Engineer: The target is the bacterial pyridoxal phosphate homeostasis protein, possibly just one domain of it, with this sequence: MPSDYVDNYRKVLERIAIACQKSGRRPDEITIIGVTKGHSTEVLSKARALGLTDLGENRVQEANNKYKLKNDFFADNPLRLHMIGHLQSNKVKQAVQLFDTIDSIDSIETARLVNSRSRELGKTIRCLIQVNTSGEVQKSGVSPESTVDFVGQLLGLENINFCGLMTIGRLDGTESHIRACFSRLRELSTEVSKQLKIQTFDVLSMGMSDDFDIAIEEGATEVRLGTAIWGPREQ
The binder is a nanobody, numbered straight along its chain, and it starts as: QVQLQESGGGLVQPGGSLRLSCAASGFSFGRNPMRWYRQAPGEEREFVAFIRNRNFDINYADSVKGRFTISRDNGKNTLYLQMNSLKPEDTAVYFCVAQLITPGQSWGQGTQVTVSS

The two are predicted to dock like this:
């Protein structure tokens, strides 16, 4: 009981190692983003104990409440805090103050606000473009077909470093369908990098608790793990 | 097997400069964060500087801000620490550290920096 998250994390590392072996990759190519939504501030001490360098949150206000003392707690092991949920335009000012990276950009308007608020702070913020690879029209993310043009419209934004793509993919498909979503994101990343001549557009944020092994096999560089590390949130 | 080899330490007068290097092998250097730590005799290891996989995500201990510069050359798998305006309290063994998801933290053997008049 006291080390449930430690045992869970060990199992995650085992699954990463297996997926990497199957795909000719090394485990050290993978960044684990510990997803902390719905967990108390106790999760921060657990994250530090595991040596996690990346944490993610879906909502700006929850993250603001939880992470207001992060600099004190992580002074000697700096944390990269990811905004992985949909970012509403009225929350952008708070988000650029709190987060080190916004992984969910899917609107030109939001990207321009992020750029202007980051400029006001004298900072450059990392961003990923969220792509809807699921084929479900109502889901967040730019369409695969418009992704190259979307990124191209944003290249002039001087206070954002666009490093790659993010997708959720399909949560309810066969393994083959899930894999197709992730391979599509990889192909799009290559297409964007080639067409727009971007040398450092290699982040692929894809894979969550139930499918990160498939995502790794398809080229994920960042996986977003909540339940797989922390367990269910029923307390 | 992760290997980290520091070099460039030595004896220097207060106000002087040194540049430390750390040659890295056995892991995906360009994908992983790197750190410098230091340890003075009888003291616990102290964080000095952090760099993620690119040169825009850098952090320093307050005691070295403005004097030290961390950098990396991913083409040469080498981490650097440029130390300027050195003070006697900077005297320590300096360690290069890699943080990997497995096996966790890997440490070099360190290089001695001595600042004395």
Where does it sit on the target?

Analyst: In the modelled complex it covers a patch with two characters. One part is greasy: the target's Leu13, Ile16, Pro27 and Ile32, met by the binder's Ile101 in CDR3. The rest is polar and charged: the target's Asp28, Glu29, Asp54, Arg80 and Asp202, met mostly by CDR1 and CDR2. Both the structures and the verdicts here are computed, not measured: each binding change reflects how a structure prediction model scores that variant's interface. Whether any of these nanobodies really binds is unknown.

Engineer: Explain what Gly26 to Ala with Phe56 to Leu does to the binding.

Analyst: It is predicted to impair binding, by a large margin, so the template stays as it is. Gly26, in CDR1, has no steady contact with the target, and Phe56, in CDR2, only brushes the target's Asn161. The model no longer places this candidate with confidence, so its new contacts can't be read. The old ones are too slight to explain so big a drop, and the two edits can't be separated.

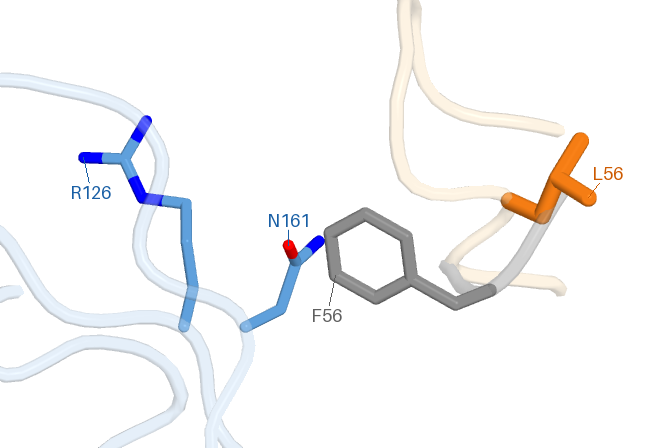
Close-up of Phe56 to Leu laid onto the earlier design's pose, with the old side chain gray, the new one orange, and the target's Arg126 and Asn161 blue. Only one of the repeated predictions is pictured each time, with dashes for its possible hydrogen bonds; the discussion ignores those that don't recur across predictions.

Engineer: Does combining Gly26 to Tyr, Leu100 to Ile and Thr102 to Ser leave binding unchanged?

Analyst: No, binding is predicted to go down, again by a lot, and the template stays. Of the three, only Thr102 in CDR3 has a real contact, resting against the target's Pro27. Leu100, also in CDR3, grazes Asp28, and Gly26 touches nothing steadily. The candidate has no trustworthy pose. Serine offers less surface to Pro27 than threonine, which may contribute, but the edits come together and none can be singled out.

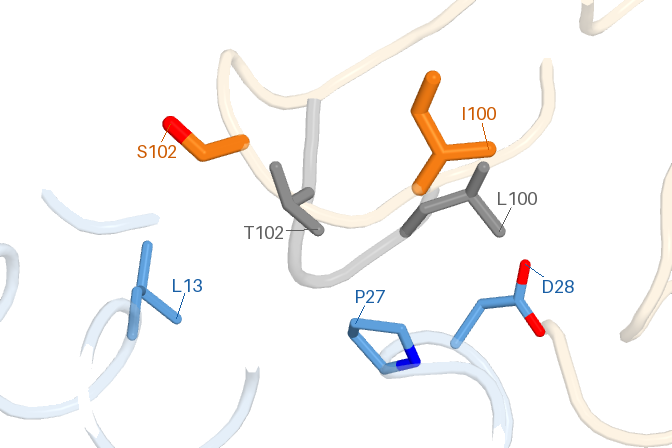
Close-up of Leu100 to Ile and Thr102 to Ser laid onto the earlier design's pose, with the target's Leu13, Pro27 and Asp28.

Engineer: Is Ser28 to Gln a favourable change for binding the target?

Analyst: No, it is predicted to be strongly unfavourable, and the template stays. This edit stands alone, so the drop belongs to position 28. Ser28, in CDR1, meets the target's Asp28 closely: it hydrogen-bonds through both its backbone and its side chain, and packs there too. With glutamine the model loses its confident placement. A likely reason is size, as glutamine is much bulkier than serine at a close contact.

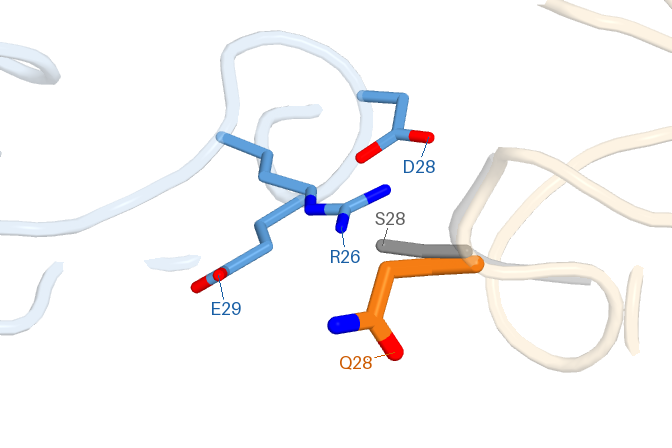
Close-up of Ser28 to Gln, with the target's Arg26, Asp28 and Glu29.

Engineer: Do Phe27 to Arg, Arg31 to Glu and Arg52 to Trp together favour binding or disfavour it?

Analyst: They are predicted to disfavour it, so the template stays. Arg31 in CDR1 lies against the target's Glu29 and Thr221. Arg52 in CDR2 forms a salt bridge with Asp54, hydrogen-bonds to the backbone of Thr53 and stacks on Arg80 despite the matching charge. Phe27, in CDR1, makes only light contact. The new pose is uncertain, but charge offers a plausible reason: the edits put an acid near Glu29 and remove the positive partner of Asp54. Their separate shares are unknown.

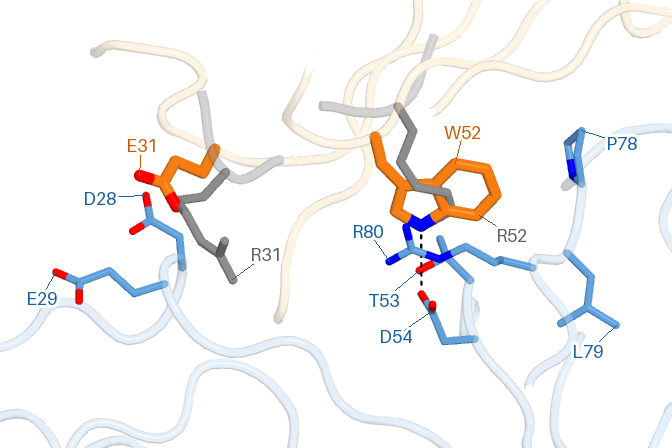
Close-up of Arg31 to Glu and Arg52 to Trp, with the target's Asp28, Glu29, Thr53, Asp54, Pro78, Leu79 and Arg80.

Engineer: Explain what Arg35 to Glu with Asn53 to Val does to the binding.

Analyst: It is predicted to impair binding heavily, and the template is kept. Arg35, in CDR1, hydrogen-bonds to the target's Asn77, while Asn53, in CDR2, just grazes Arg80. The model can't settle on a pose for the pair. Reversing the charge at 35, close to the target's Asp76, probably hurts, though the valine came along with it and may share the blame.

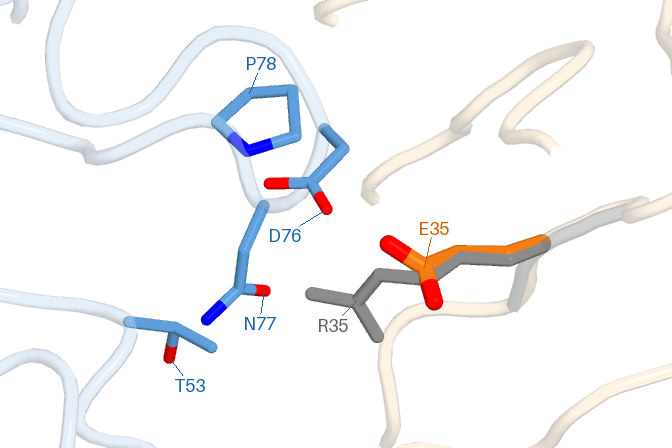
Close-up of Arg35 to Glu laid onto the earlier design's pose, with the target's Thr53, Asp76, Asn77 and Pro78.

Engineer: Does Gln99 to Lys leave binding unchanged?

Analyst: No, binding is predicted to go up, and this candidate becomes the template. Gln99, in CDR3, lightly touches the target's Gly51 and Thr53; Lys99 lightly touches Asn77 instead. Elsewhere, Ser28 now also packs on Glu29. These are small shifts that don't really account for the gain. A positive charge may simply suit a site with several acids.

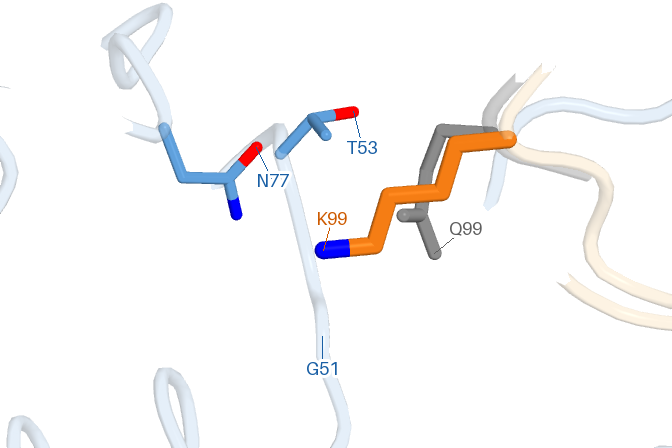
Close-up of Gln99 to Lys, with the target's Gly51, Thr53 and Asn77.

Engineer: Are Arg31 to His and Arg52 to Gly, made together, favourable for binding?

Analyst: No, they are predicted to be very unfavourable, and the template stays. In the current template, Arg31 packs on the target's Glu29 and Thr221 and forms a salt bridge with Asp202. Arg52 pairs with Asp54, packs on Arg80 and hydrogen-bonds to the backbones of Thr53 and Pro78. The candidate's own pose is unreliable. Glycine has no side chain to do any of Arg52's work, which probably matters, but histidine's part can't be told apart.

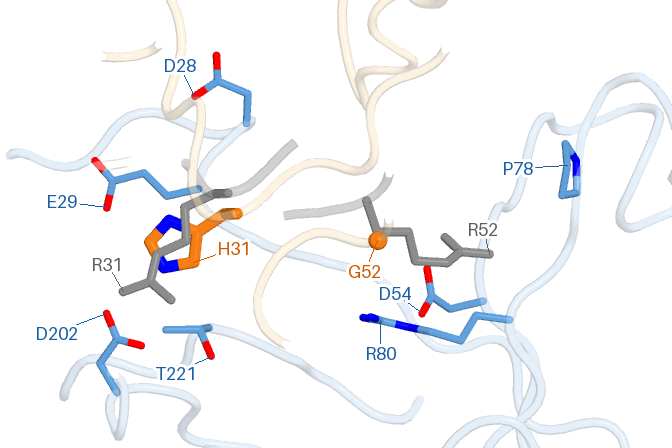
Close-up of Arg31 to His and Arg52 to Gly, with the target's Asp28, Glu29, Asp54, Pro78, Arg80, Asp202 and Thr221.

Engineer: Does the set Arg54 to Asn, Lys99 to Tyr and Ile101 to Leu favour binding or disfavour it?

Analyst: It is predicted to disfavour binding, so the template holds. Here the pose is readable. Arg54, in CDR2, has a salt bridge with the target's Asp202 and hydrogen bonds to Thr200; Asn54 keeps no steady contact. Tyr99 touches Asn77 as lightly as Lys99 did, and Leu101 rests on the same greasy residues as Ile101. Ser28 also loses its packing on Asp28 and Glu29. The missing charge pair at 54 is the likeliest cause, though the set doesn't isolate it.

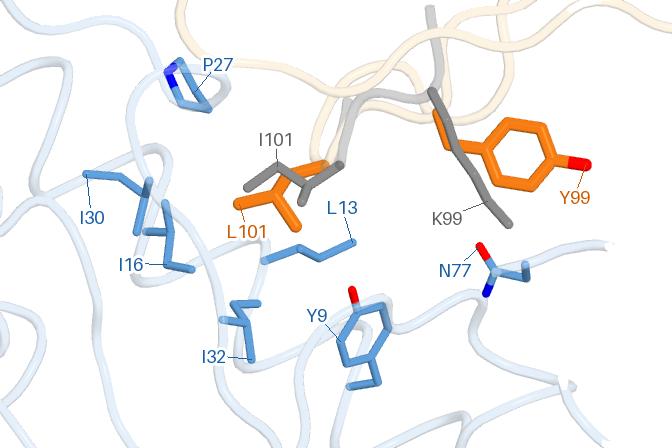
Close-up of Lys99 to Tyr and Ile101 to Leu, with the target's Tyr9, Leu13, Ile16, Pro27, Ile30, Ile32 and Asn77.

Engineer: Explain what Ser28 to Gly, Arg31 to Phe and Asn59 to Asp do to the binding together.

Analyst: They are predicted to impair it severely, and the template stays. Ser28 holds Asp28 and packs on Glu29, Arg31 pairs with Asp202, and Asn59, in CDR2, packs on the target's Pro78. No dependable pose comes back for the candidate. Glycine can't replace serine's side-chain hydrogen bond, and phenylalanine can't replace arginine's charge, so either loss could contribute.

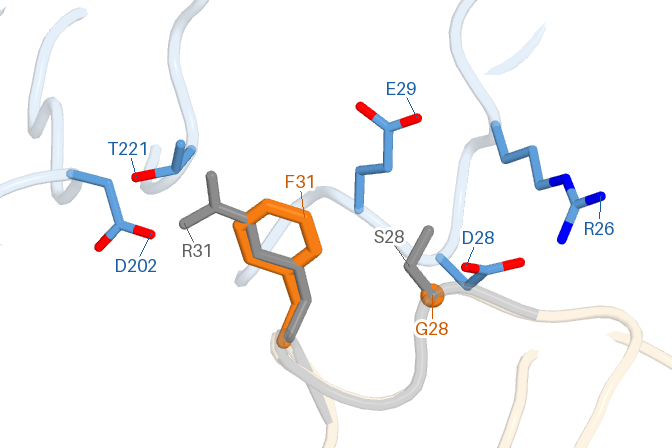
Close-up of Ser28 to Gly and Arg31 to Phe laid onto the earlier design's pose, with the target's Arg26, Asp28, Glu29, Asp202 and Thr221.

Engineer: Do Asp57 to Glu, Ile101 to Leu and Thr102 to Phe leave binding unchanged?

Analyst: No, binding is predicted to go up, and all three edits pass into the template. Asp57, in CDR2, only skims the target's Arg80 in the previous template, whereas Glu57 forms a salt bridge with it. Thr102 makes slight contact with Pro27 and Asp28; Phe102 packs on Leu13, Ala17 and Pro27. Leu101 keeps Leu13, Ile16 and Ile32 but gives up Pro27. The larger greasy surface at 102 plausibly helps, but the gain belongs to the trio.

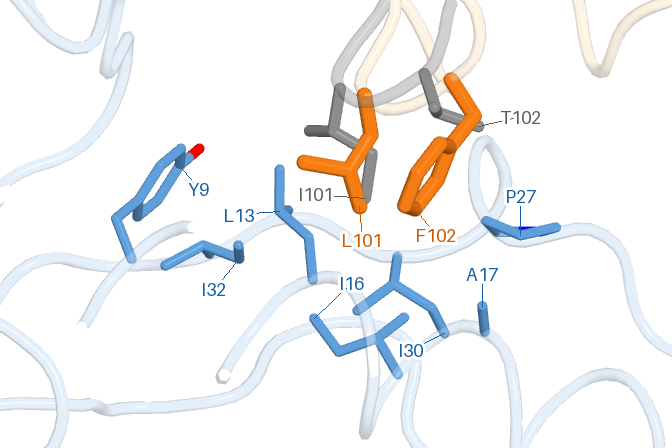
Close-up of Ile101 to Leu and Thr102 to Phe, with the target's Tyr9, Leu13, Ile16, Ala17, Pro27, Ile30 and Ile32.

Engineer: Is Ser28 to His with Leu100 to His a favourable change?

Analyst: No, it is predicted to be unfavourable by a wide margin, and the template stays. Ser28 still has its double hydrogen bond to the target's Asp28, while Leu100 merely grazes that residue. The model offers no firm pose for the histidines. Histidine is far larger than serine, so crowding at 28 is a reasonable guess, with the second edit as a confounder.

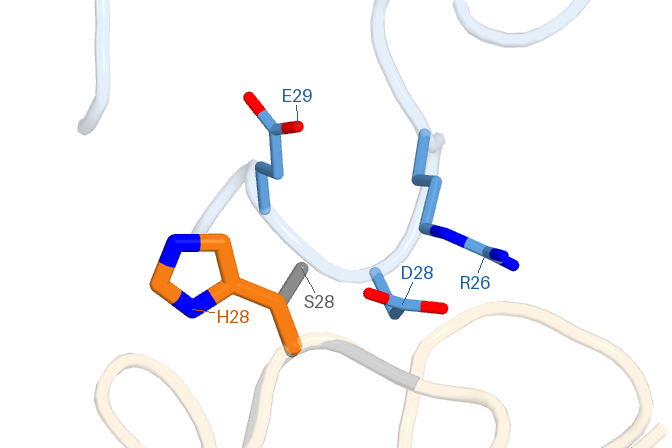
Close-up of Ser28 to His, with the target's Arg26, Asp28 and Glu29.

Engineer: Does Asn32 to Gln favour binding or disfavour it?

Analyst: It is predicted to disfavour it, and the template stays. Asn32, in CDR1, uses its side chain to hydrogen-bond to the backbone of the target's Asp28. Gln32 keeps that bond and even packs on Asp28, but Leu101 loses its contact with Ile16. The local contacts look no poorer, so they don't explain the drop well. Glutamine's extra length may disturb the fit nearby.

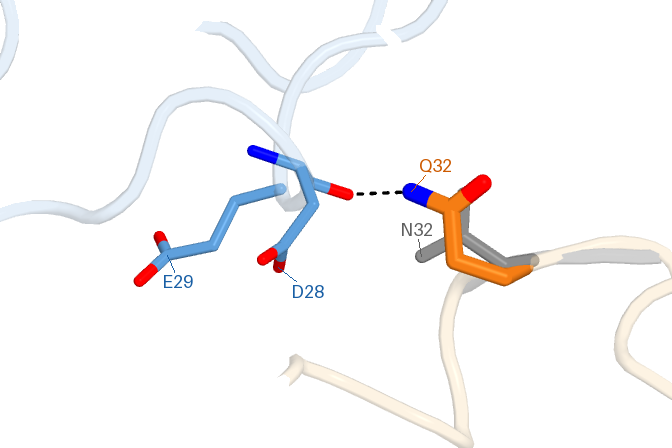
Close-up of Asn32 to Gln, with the target's Asp28 and Glu29.

Engineer: Explain what Asn53 to Glu does to the binding.

Analyst: It is predicted to enhance binding, and the edit joins the template. Asn53 hydrogen-bonds to the target's Arg80; Glu53 makes a salt bridge with it. Around it, Arg52 gains a hydrogen bond to Thr53's side chain but loses the one to Pro78's backbone, and Leu101 still lacks Ile16. The likely reason is simple: opposite charges attract, and here the edit is tested alone.

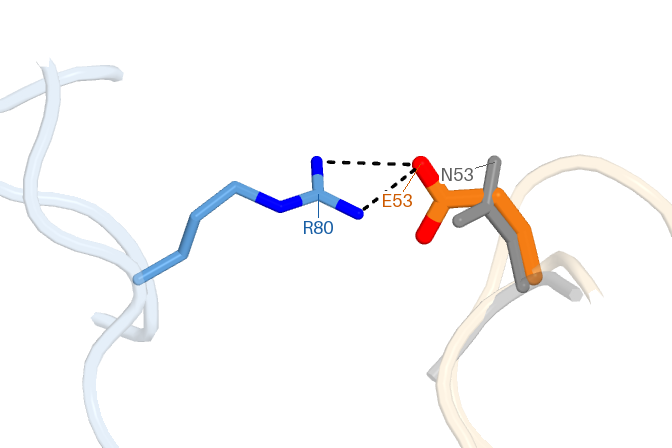
Close-up of Asn53 to Glu, with the target's Arg80.

Engineer: Does Gly26 to Asp leave binding unchanged?

Analyst: Yes, it is predicted to be about unchanged, so the template isn't replaced. Gly26 grazes the target's Arg26, while Asp26 forms a hydrogen bond to it through its backbone. The new side chain shows no salt bridge, despite the opposite charges. Arg52 meanwhile regains Pro78's backbone and loses Thr53's side chain, so the gains and losses may roughly cancel.

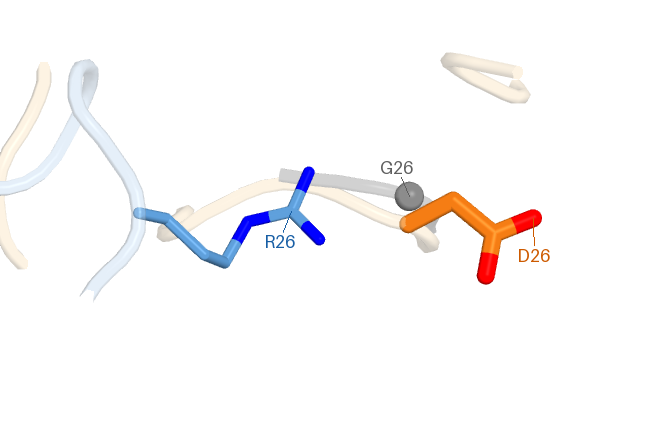
Close-up of Gly26 to Asp, with the target's Arg26.

Engineer: Is Ile58 to Thr with Pro103 to Leu favourable for binding?

Analyst: Yes, the pair is predicted to be favourable, and it becomes the template. The contacts give little reason. Position 58, in CDR2, has no steady contact before or after, and in CDR3 Pro103 has none while Leu103 only skims the target's Asp28. Elsewhere, Phe102 gains Ile16, and Arg52 again trades Thr53's side chain for Pro78's backbone. Which edit matters is unresolved.

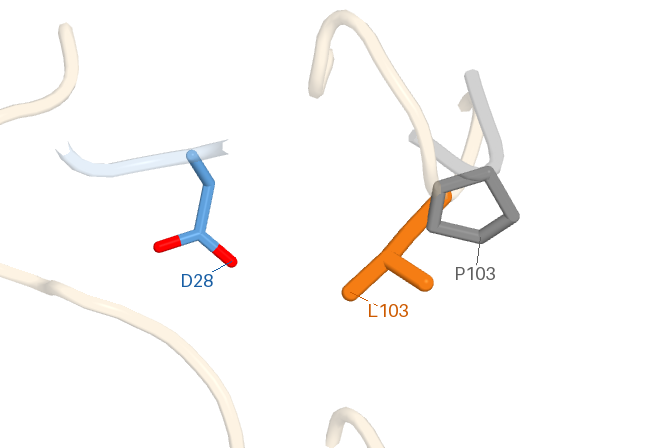
Close-up of Pro103 to Leu, with the target's Asp28.

Engineer: Does Asn59 to Met favour binding or disfavour it?

Analyst: It is predicted to disfavour it, and the template stays. Asn59 now hydrogen-bonds through its side chain to the backbone of the target's Ala75. Met59 packs on Pro78 instead, and Phe102 gains Ala17. Against that, Arg35 loses its bond to Asp76's backbone, and Tyr37, in the framework, loses its hydrogen bond to and packing on Asp76. Methionine can't supply the polar contact asparagine makes, which probably costs more than the added grease returns.

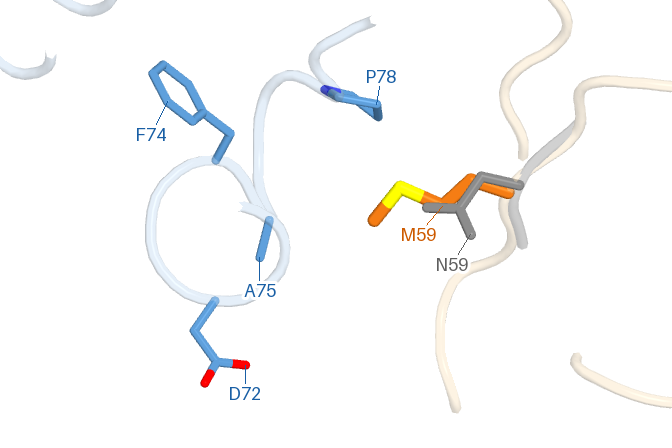
Close-up of Asn59 to Met, with the target's Asp72, Phe74, Ala75 and Pro78.

Engineer: Explain what Ser28 to Val with Glu57 to Leu does to the binding.

Analyst: It is predicted to impair binding, and the template stays. Val28 keeps the backbone hydrogen bond to the target's Asp28 and packs on Arg26, Asp28 and Glu29, but the side-chain bond is gone. Leu57 only grazes Arg80, where Glu57 has a salt bridge. Arg52 also swaps its bonds to the backbones of Thr53 and Pro78 for one to Thr53's side chain, and Glu53 ends up near the like-charged Glu222. Losing two polar side chains at a polar site is the probable reason, with no way to divide the cost.

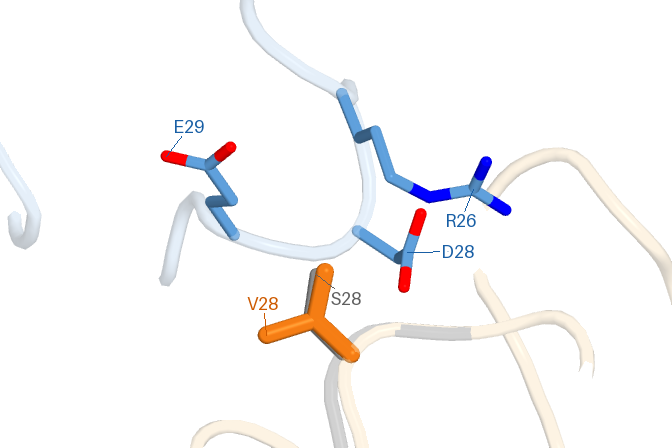
Close-up of Ser28 to Val, with the target's Arg26, Asp28 and Glu29.

Engineer: Which candidate stands best overall?

Analyst: The one with Ile58 to Thr and Pro103 to Leu, which also carries Gln99 to Lys, Asp57 to Glu, Ile101 to Leu, Thr102 to Phe and Asn53 to Glu. It is predicted to bind far better than the starting design, in a confident pose where Lys99 now forms a salt bridge with the target's Asp76. Its sequence is: QVQLQESGGGLVQPGGSLRLSCAASGFSFGRNPMRWYRQAPGEEREFVAFIRERNFETNYADSVKGRFTISRDNGKNTLYLQMNSLKPEDTAVYFCVAKLLFLGQSWGQGTQVTVSS

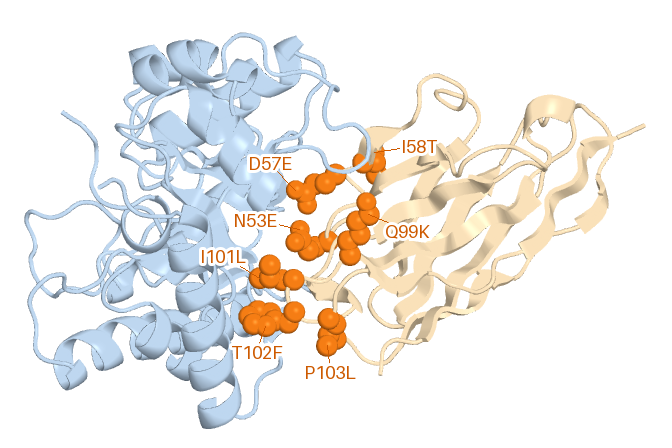
The whole final complex, with the target pale blue, the binder pale orange, and the side chains that differ from the start shown as orange spheres.

Engineer: What does this target want from a binder?

Analyst: The predictions favor matching charge with charge around one greasy anchor. Acids at 53 and 57 suit the target's Arg80; the case is clearest at 53, where glutamate wins alone. Arginines at 31, 52 and 54 answer Asp202 and Asp54, and every candidate replacing one of them scores worse, though always alongside other edits. Arg35 serves Asp76 and Asn77, and glutamate there fails in company with another edit. Lysine at 99 helps on its own.

In CDR1, position 28 favors a small side chain that can hydrogen-bond to Asp28: glutamine alone does badly, and glycine, histidine and valine all sit in losing sets. Asparagine is preferred at 32 over glutamine, and at 59 over methionine, even though methionine adds greasy contact. At 101 and 102, leucine and phenylalanine cover the target's Leu13, Ile16 and Pro27, but their benefit is only seen jointly with Glu57.

What to avoid is bulk at 28, lost or reversed charge at the arginines, and grease in place of a polar contact. Some results stay unexplained by contacts, notably the gain from the edits at 58 and 103, so those are better treated as observations than as rules.